A tryptophan lies on a helix of the target, one turn from a histidine, with strands and loops close by. The target is an immunity protein 35 domain-containing protein from Stappiaceae, possibly just one domain of it, and the binder is an antibody Fv.

Target sequence: MVLISTDEARSIAQQQIDRWNLEHRLQAERLDINWIEISLYQAPIAEGSYGWVFAYQSVDYLKSGHFSDMLAGNAPLLVERTSGKLITLGTAYSVETYIENLEKRGDPYSFDDSAS

Starting design: VH: EVQLQESGPSLVKPSQTLSLTCSVTGDLISYFLWSWIRKFPGNKLEYMGYIDFDGDTYYHPSLKSRISITRDTSKNQYYLQLNSVTTEDTATYYCARGSQGYWGQGTSVTVSS VL: DIVLTQSPATLSVTPGDSVSLSCRASQSISNDLHWYQQKSHESPRLLIKYASTRMSGIPSRFSGSGSGTDFTLSINSVETEDFGMYFCQQDKVLPVTFGGGTKLEIK

Numbering runs sequentially along each chain, not by an antibody scheme. Nothing here has been tested at the bench: all structures and effects on binding are predictions. Each design is compared with the parent sequence, meaning the best so far.

What happens with heavy-chain L28W+F32S+Y58E? The design ranks far worse. In the parent sequence, CDR-H1 residue L28 rests on target H24, Q27, A28 and I33, F32 covers target L71 and A72, and Y58 in CDR-H2 meets target A92. The edits enlarge one nonpolar side chain and remove two rings, and no reliable binding mode emerges.

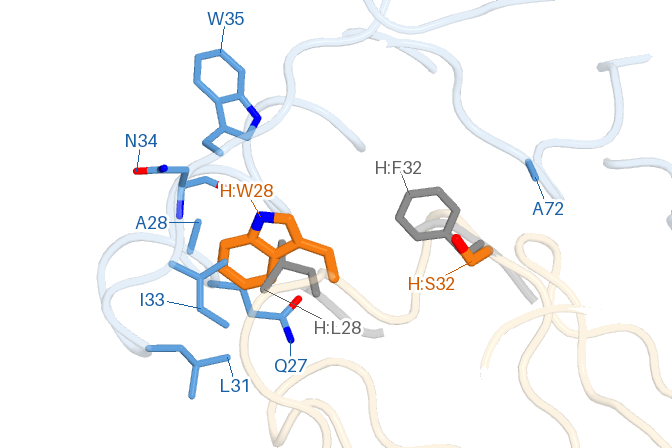
Heavy-chain L28W+F32S overlaid on the earlier pose near target Q27, I33 and A72, with old side chains gray, new ones orange and target residues blue. Only one of the repeated predictions is pictured each time, with dashes for its possible hydrogen bonds; the text goes by what most predictions agree on, which may be fewer bonds.

How does heavy-chain Y31W fare alone? It ranks far worse. The CDR-H1 tyrosine lies against target H24, I36 and L71 and hydrogen-bonds to the I36 backbone. Tryptophan is bulkier and lacks the hydroxyl, but its placement is too uncertain to show what goes amiss.

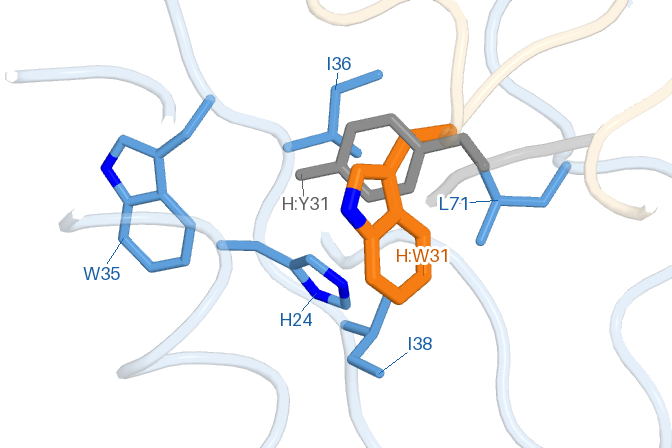
Heavy-chain Y31W with target H24, I36 and L71.

What about heavy-chain G26S+L28M+D52N? This also ranks far worse, without a dependable pose. G26 only grazes target I33, while D52 in CDR-H2 hydrogen-bonds to target T91. Methionine keeps position 28 nonpolar and asparagine can still hydrogen-bond, so the old contacts offer no clear explanation.

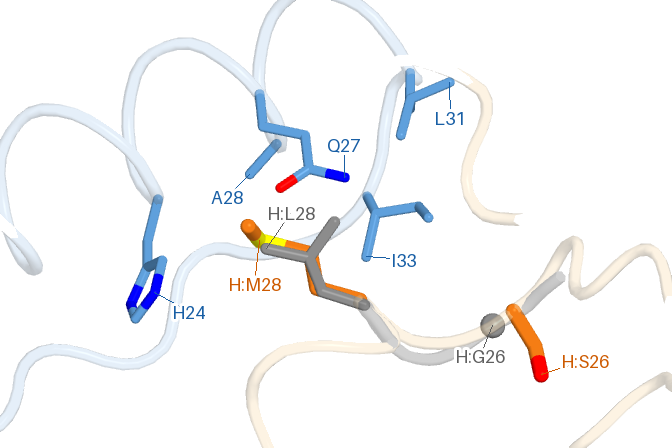
Heavy-chain L28M+G26S overlaid on the earlier pose near target H24, Q27 and I33.

Where does heavy-chain L28F+F32Y+D54F with light-chain L94F land? It ranks far below the parent sequence. Heavy-chain D54 gives up its hydrogen bond to target T88, and light-chain L94, in CDR-L3 against target A92, becomes a ring. Every side chain grows, so crowding is possible, though the model cannot settle on a complex.

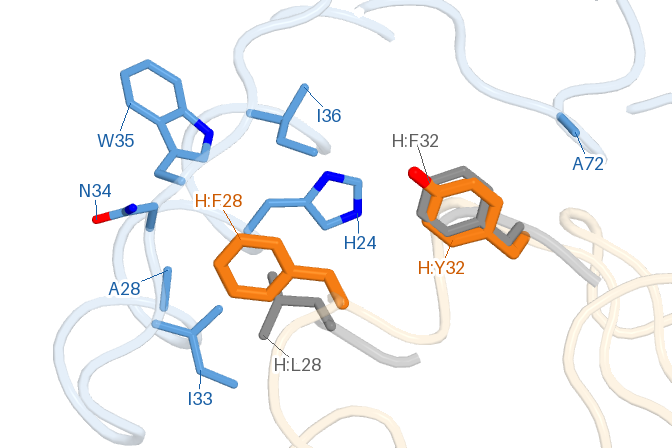
Heavy-chain L28F+F32Y overlaid on the earlier pose near target H24, I33 and A72.

And heavy-chain G26I+Y31F+F32M with light-chain L94Y? The ranking is far worse, and the pose uncertain. Phenylalanine at heavy-chain 31 has no hydroxyl for the target I36 backbone, methionine replaces the ring over target L71, and losing glycine may stiffen CDR-H1. These effects cannot be separated.

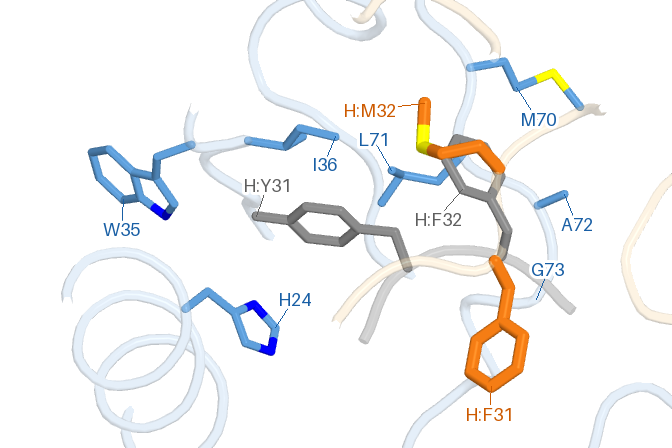
Heavy-chain Y31F+F32M with target H24, I36, L71 and A72.

What comes of heavy-chain L33G+D54W+D56A? It ranks far worse. Glycine removes the side chain that touches target G73, tryptophan puts a large ring where aspartate bonds to target T88, and alanine shortens a residue that brushes target G90 and Y109. No trustworthy pose remains to inspect.

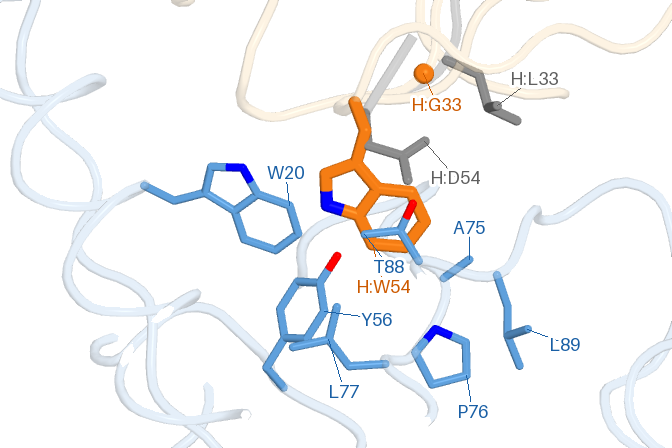
Heavy-chain D54W+L33G with target W20, A75 and T88.

How does heavy-chain S30N+F32L+F53N compare? This design ranks far worse and has no convincing placement. In the parent sequence, S30 hydrogen-bonds to target Q27, and F53 in CDR-H2 nestles among target W20, H24, Y56, G73 and N74. A small polar asparagine probably covers that aromatic patch poorly, although the other edits may contribute.

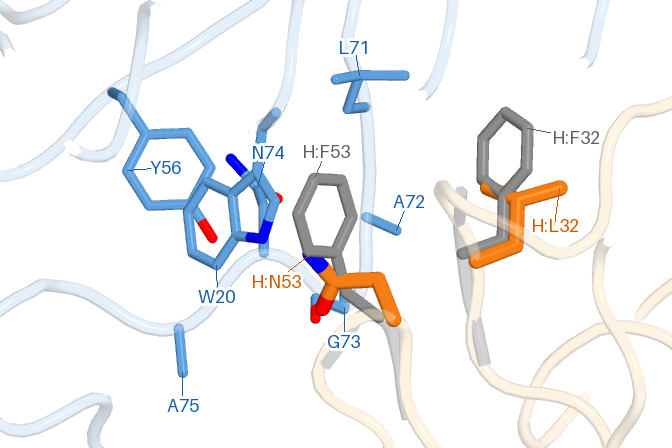
Heavy-chain F53N+F32L overlaid on the earlier pose near target W20, Y56 and L71.

What follows from heavy-chain L28F+Y31T+L33W+Y50H? It ranks far worse. Positions 28 and 33 gain bulk while 31 loses its ring, and histidine replaces a CDR-H2 tyrosine that hydrogen-bonds to target T91 and the A92 backbone. With both loops altered and the pose unresolved, no single cause stands out.

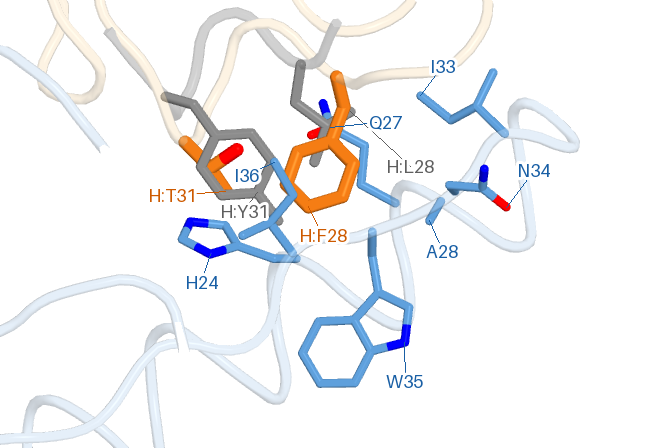
Heavy-chain L28F+Y31T with target H24, Q27, I33 and I36.

What happens with heavy-chain G26D+D27E+Y31W+D54I? It ranks better and becomes the parent sequence. W31 loses the tyrosine's hydrogen bond but reaches further, adding target W20, I38 and Y56 to H24, I36 and L71. I54 trades a hydrogen bond for packing on target T88. D26 and L28 form backbone hydrogen bonds with target N34, while E27 stays peripheral and S30 lets go of target H24 and Q27.

Since Y31W alone ranks far worse, the large ring appears to need its companions, perhaps to reseat the loop.

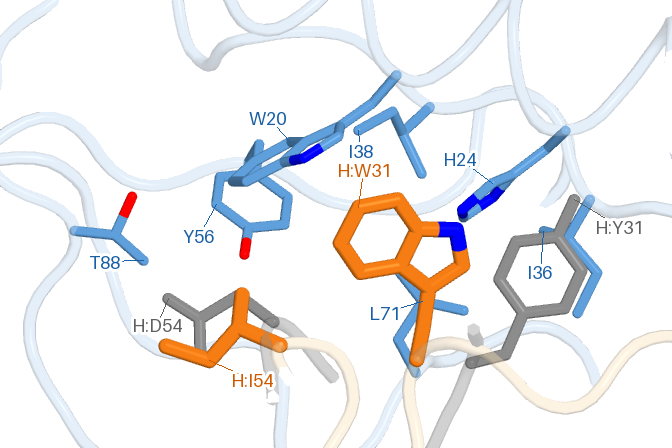
Heavy-chain Y31W+D54I with target W20, H24, I38, Y56 and T88.

How does heavy-chain Y58I fare? The design ranks better, and the edit is kept. In this parent sequence the tyrosine no longer holds a steady target contact, whereas isoleucine packs on target A92, even as light-chain L94 loses touch with it. A compact, branched side chain seems to suit the alanine's small nonpolar surface.

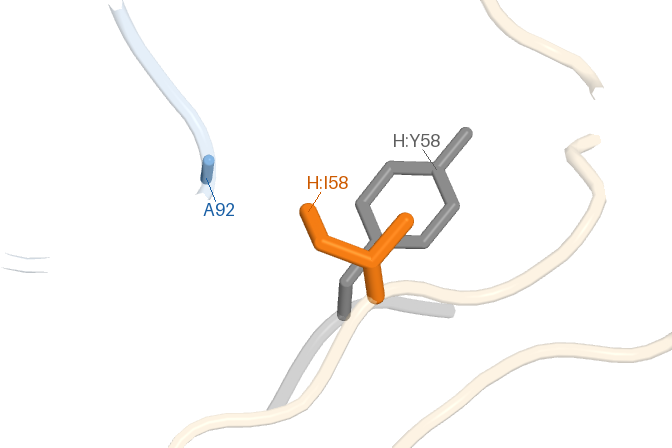
Heavy-chain Y58I with target A92.

What about heavy-chain L28I+Y50L+I58Y with light-chain T53S? It ranks far worse, with no reliable pose. The design undoes the favorable edit at 58, removes the Y50 hydrogen bond to target T91 and moves the branch point of the side chain at 28. Light-chain T53, in CDR-L2, has no stable contact to lose.

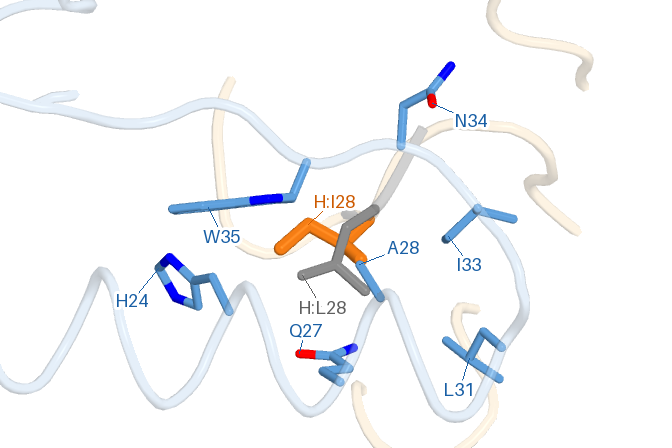
Heavy-chain L28I with target H24, Q27, A28 and I33.

Where does heavy-chain E27R+D52I+D56E land? It ranks better, and all three edits carry forward. D56 only skims target Y109, but the longer glutamate packs on G90 and Y109 and hydrogen-bonds to Y98 and to T91, including its backbone. I52 gives up the aspartate's bond to T91 and rests on target G73. R27 remains at the edge, and the backbone bonds to target N34 disappear. Handing T91 to a longer acid plausibly helps, though no edit is tested alone.

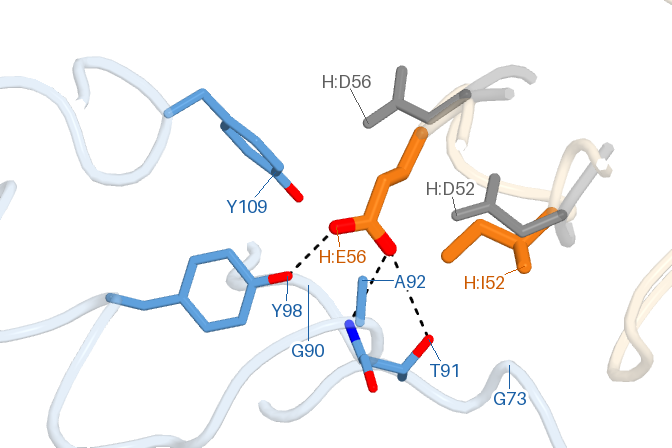
Heavy-chain D56E+D52I with target G73, T91, Y98 and Y109.

And heavy-chain W31Y+I52D+I54E with light-chain V93D? This ranks far worse. Y31 recovers its bond to the target I36 backbone but loses the tryptophan's reach to W20, I38, Y56 and N74. D52 returns to target T91, and E56 loses its bonds there, suggesting that the two acids compete. E54 sets a charge against target W20 and drops A75, while light-chain D93 makes no lasting contact.

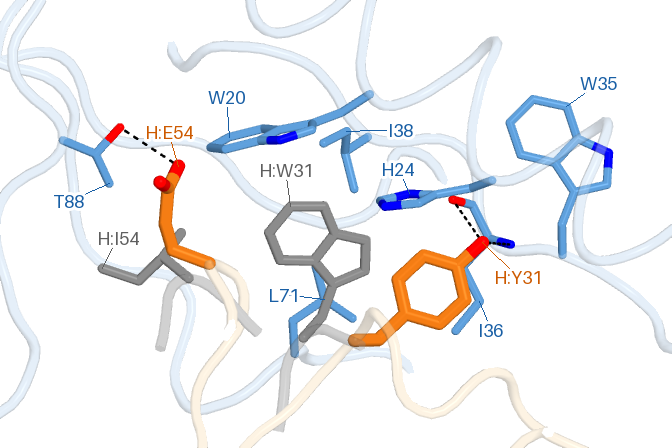
Heavy-chain W31Y+I54E with target W20, I36, I38 and T88.

What comes of heavy-chain R27K+F53D+I54D+I58S? The ranking is far worse, and the model finds no firm pose. Lysine keeps the peripheral charge, but aspartates replace two nonpolar residues on target W20, and serine replaces the isoleucine on target A92 and Y93. Burying charges against an aromatic ring is probably costly.

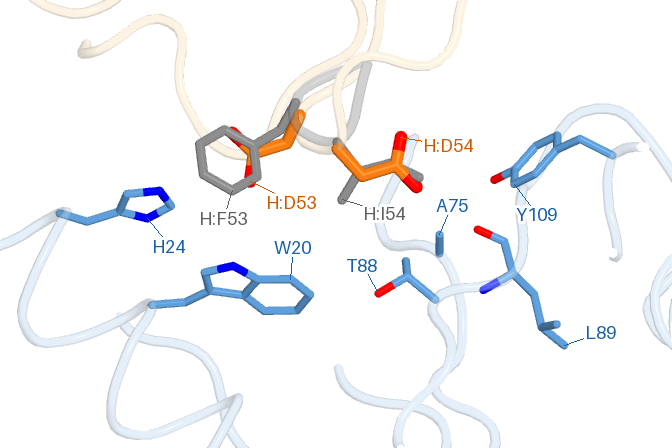
Heavy-chain I54D+F53D overlaid on the earlier pose near target W20, H24 and T88.

How does heavy-chain L28N+I58V with light-chain Y50A compare? It ranks far worse. N28 abandons the leucine's packing on target H24, Q27, A28 and I33. The shorter V58 keeps target A92 but misses Y93, and light-chain A50 in CDR-L2 leaves target F67. Backbone bonds to target N34 return, yet apparently do not repay the lost packing.

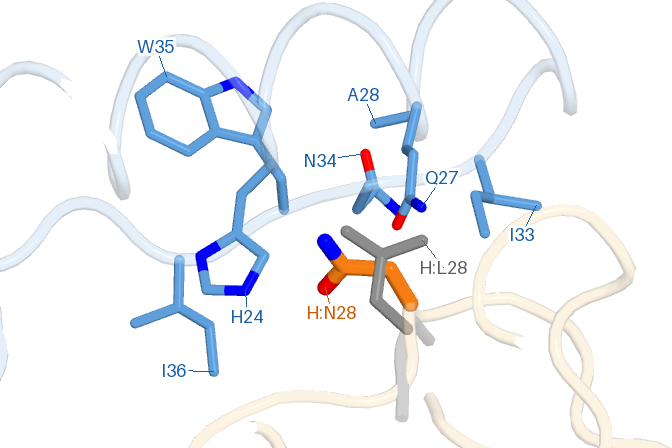
Heavy-chain L28N with target H24, Q27, I33 and N34.

What happens with heavy-chain F53V alone? It ranks far worse. Phenylalanine spans target W20 and H24, whereas valine only grazes H24. Heavy-chain W31, I54 and I58 each lose a contact too, despite a new bond from CDR-H3 residue Q100 to the target M70 backbone. Being nonpolar seems insufficient here without the ring's size and shape.

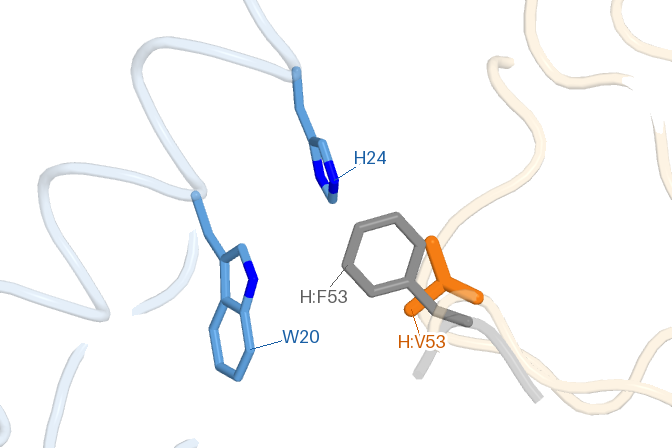
Heavy-chain F53V with target W20 and H24.

How does heavy-chain L28N fare by itself? This design ranks far worse, with no dependable placement. Asparagine is close to leucine in size but polar, so the result suggests that the patch around target A28 and I33 needs nonpolar cover.

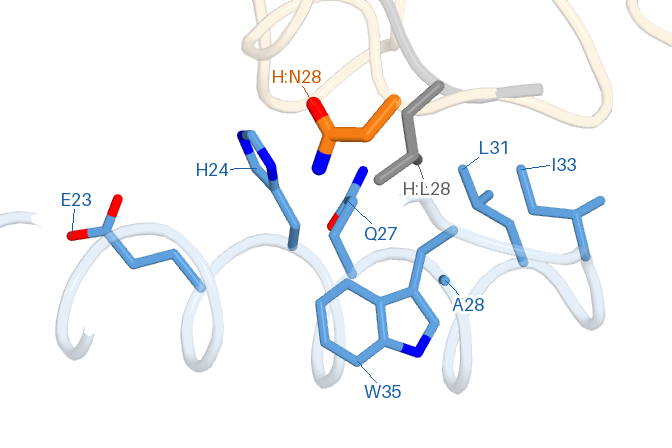
Heavy-chain L28N overlaid on the earlier pose near target H24, Q27, A28 and I33.

The best design overall carries heavy-chain G26D+D27R+Y31W+D52I+D54I+D56E+Y58I. It ranks far better than the start, and its interface is predicted with confidence.

Final design: VH: EVQLQESGPSLVKPSQTLSLTCSVTDRLISWFLWSWIRKFPGNKLEYMGYIIFIGETIYHPSLKSRISITRDTSKNQYYLQLNSVTTEDTATYYCARGSQGYWGQGTSVTVSS VL: DIVLTQSPATLSVTPGDSVSLSCRASQSISNDLHWYQQKSHESPRLLIKYASTRMSGIPSRFSGSGSGTDFTLSINSVETEDFGMYFCQQDKVLPVTFGGGTKLEIK

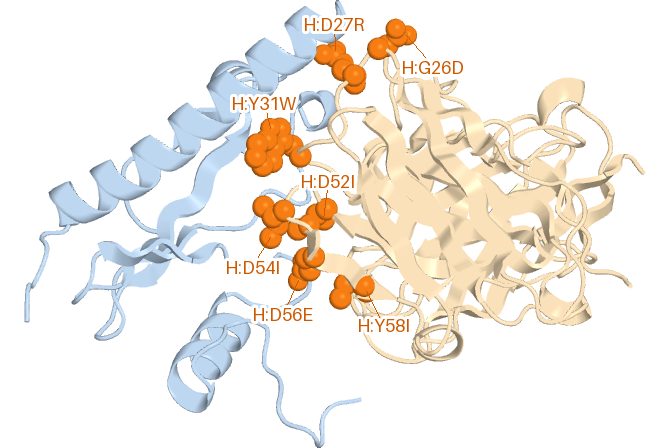
The whole final complex, with the target pale blue, the binder pale orange and side chains changed from the start as orange spheres.

The predictions favor broad nonpolar cover around target W20 and H24, supplied by heavy-chain F53, I54 and W31, with the tryptophan favored only alongside its accompanying edits. They favor leucine at heavy-chain 28 against target A28 and I33, and isoleucine at heavy-chain 58 against target A92 and Y93. Heavy-chain F32 on target L71 and light-chain Y50 on target F67 extend the interface, though neither is tested alone.

The main polar anchor in the model is heavy-chain E56 reaching target T91 and Y98, with a nonpolar residue at 52. The predictions argue against shrinking heavy-chain 53 or making 28 polar and, less directly, against charges beside target W20 or a second acid near target T91.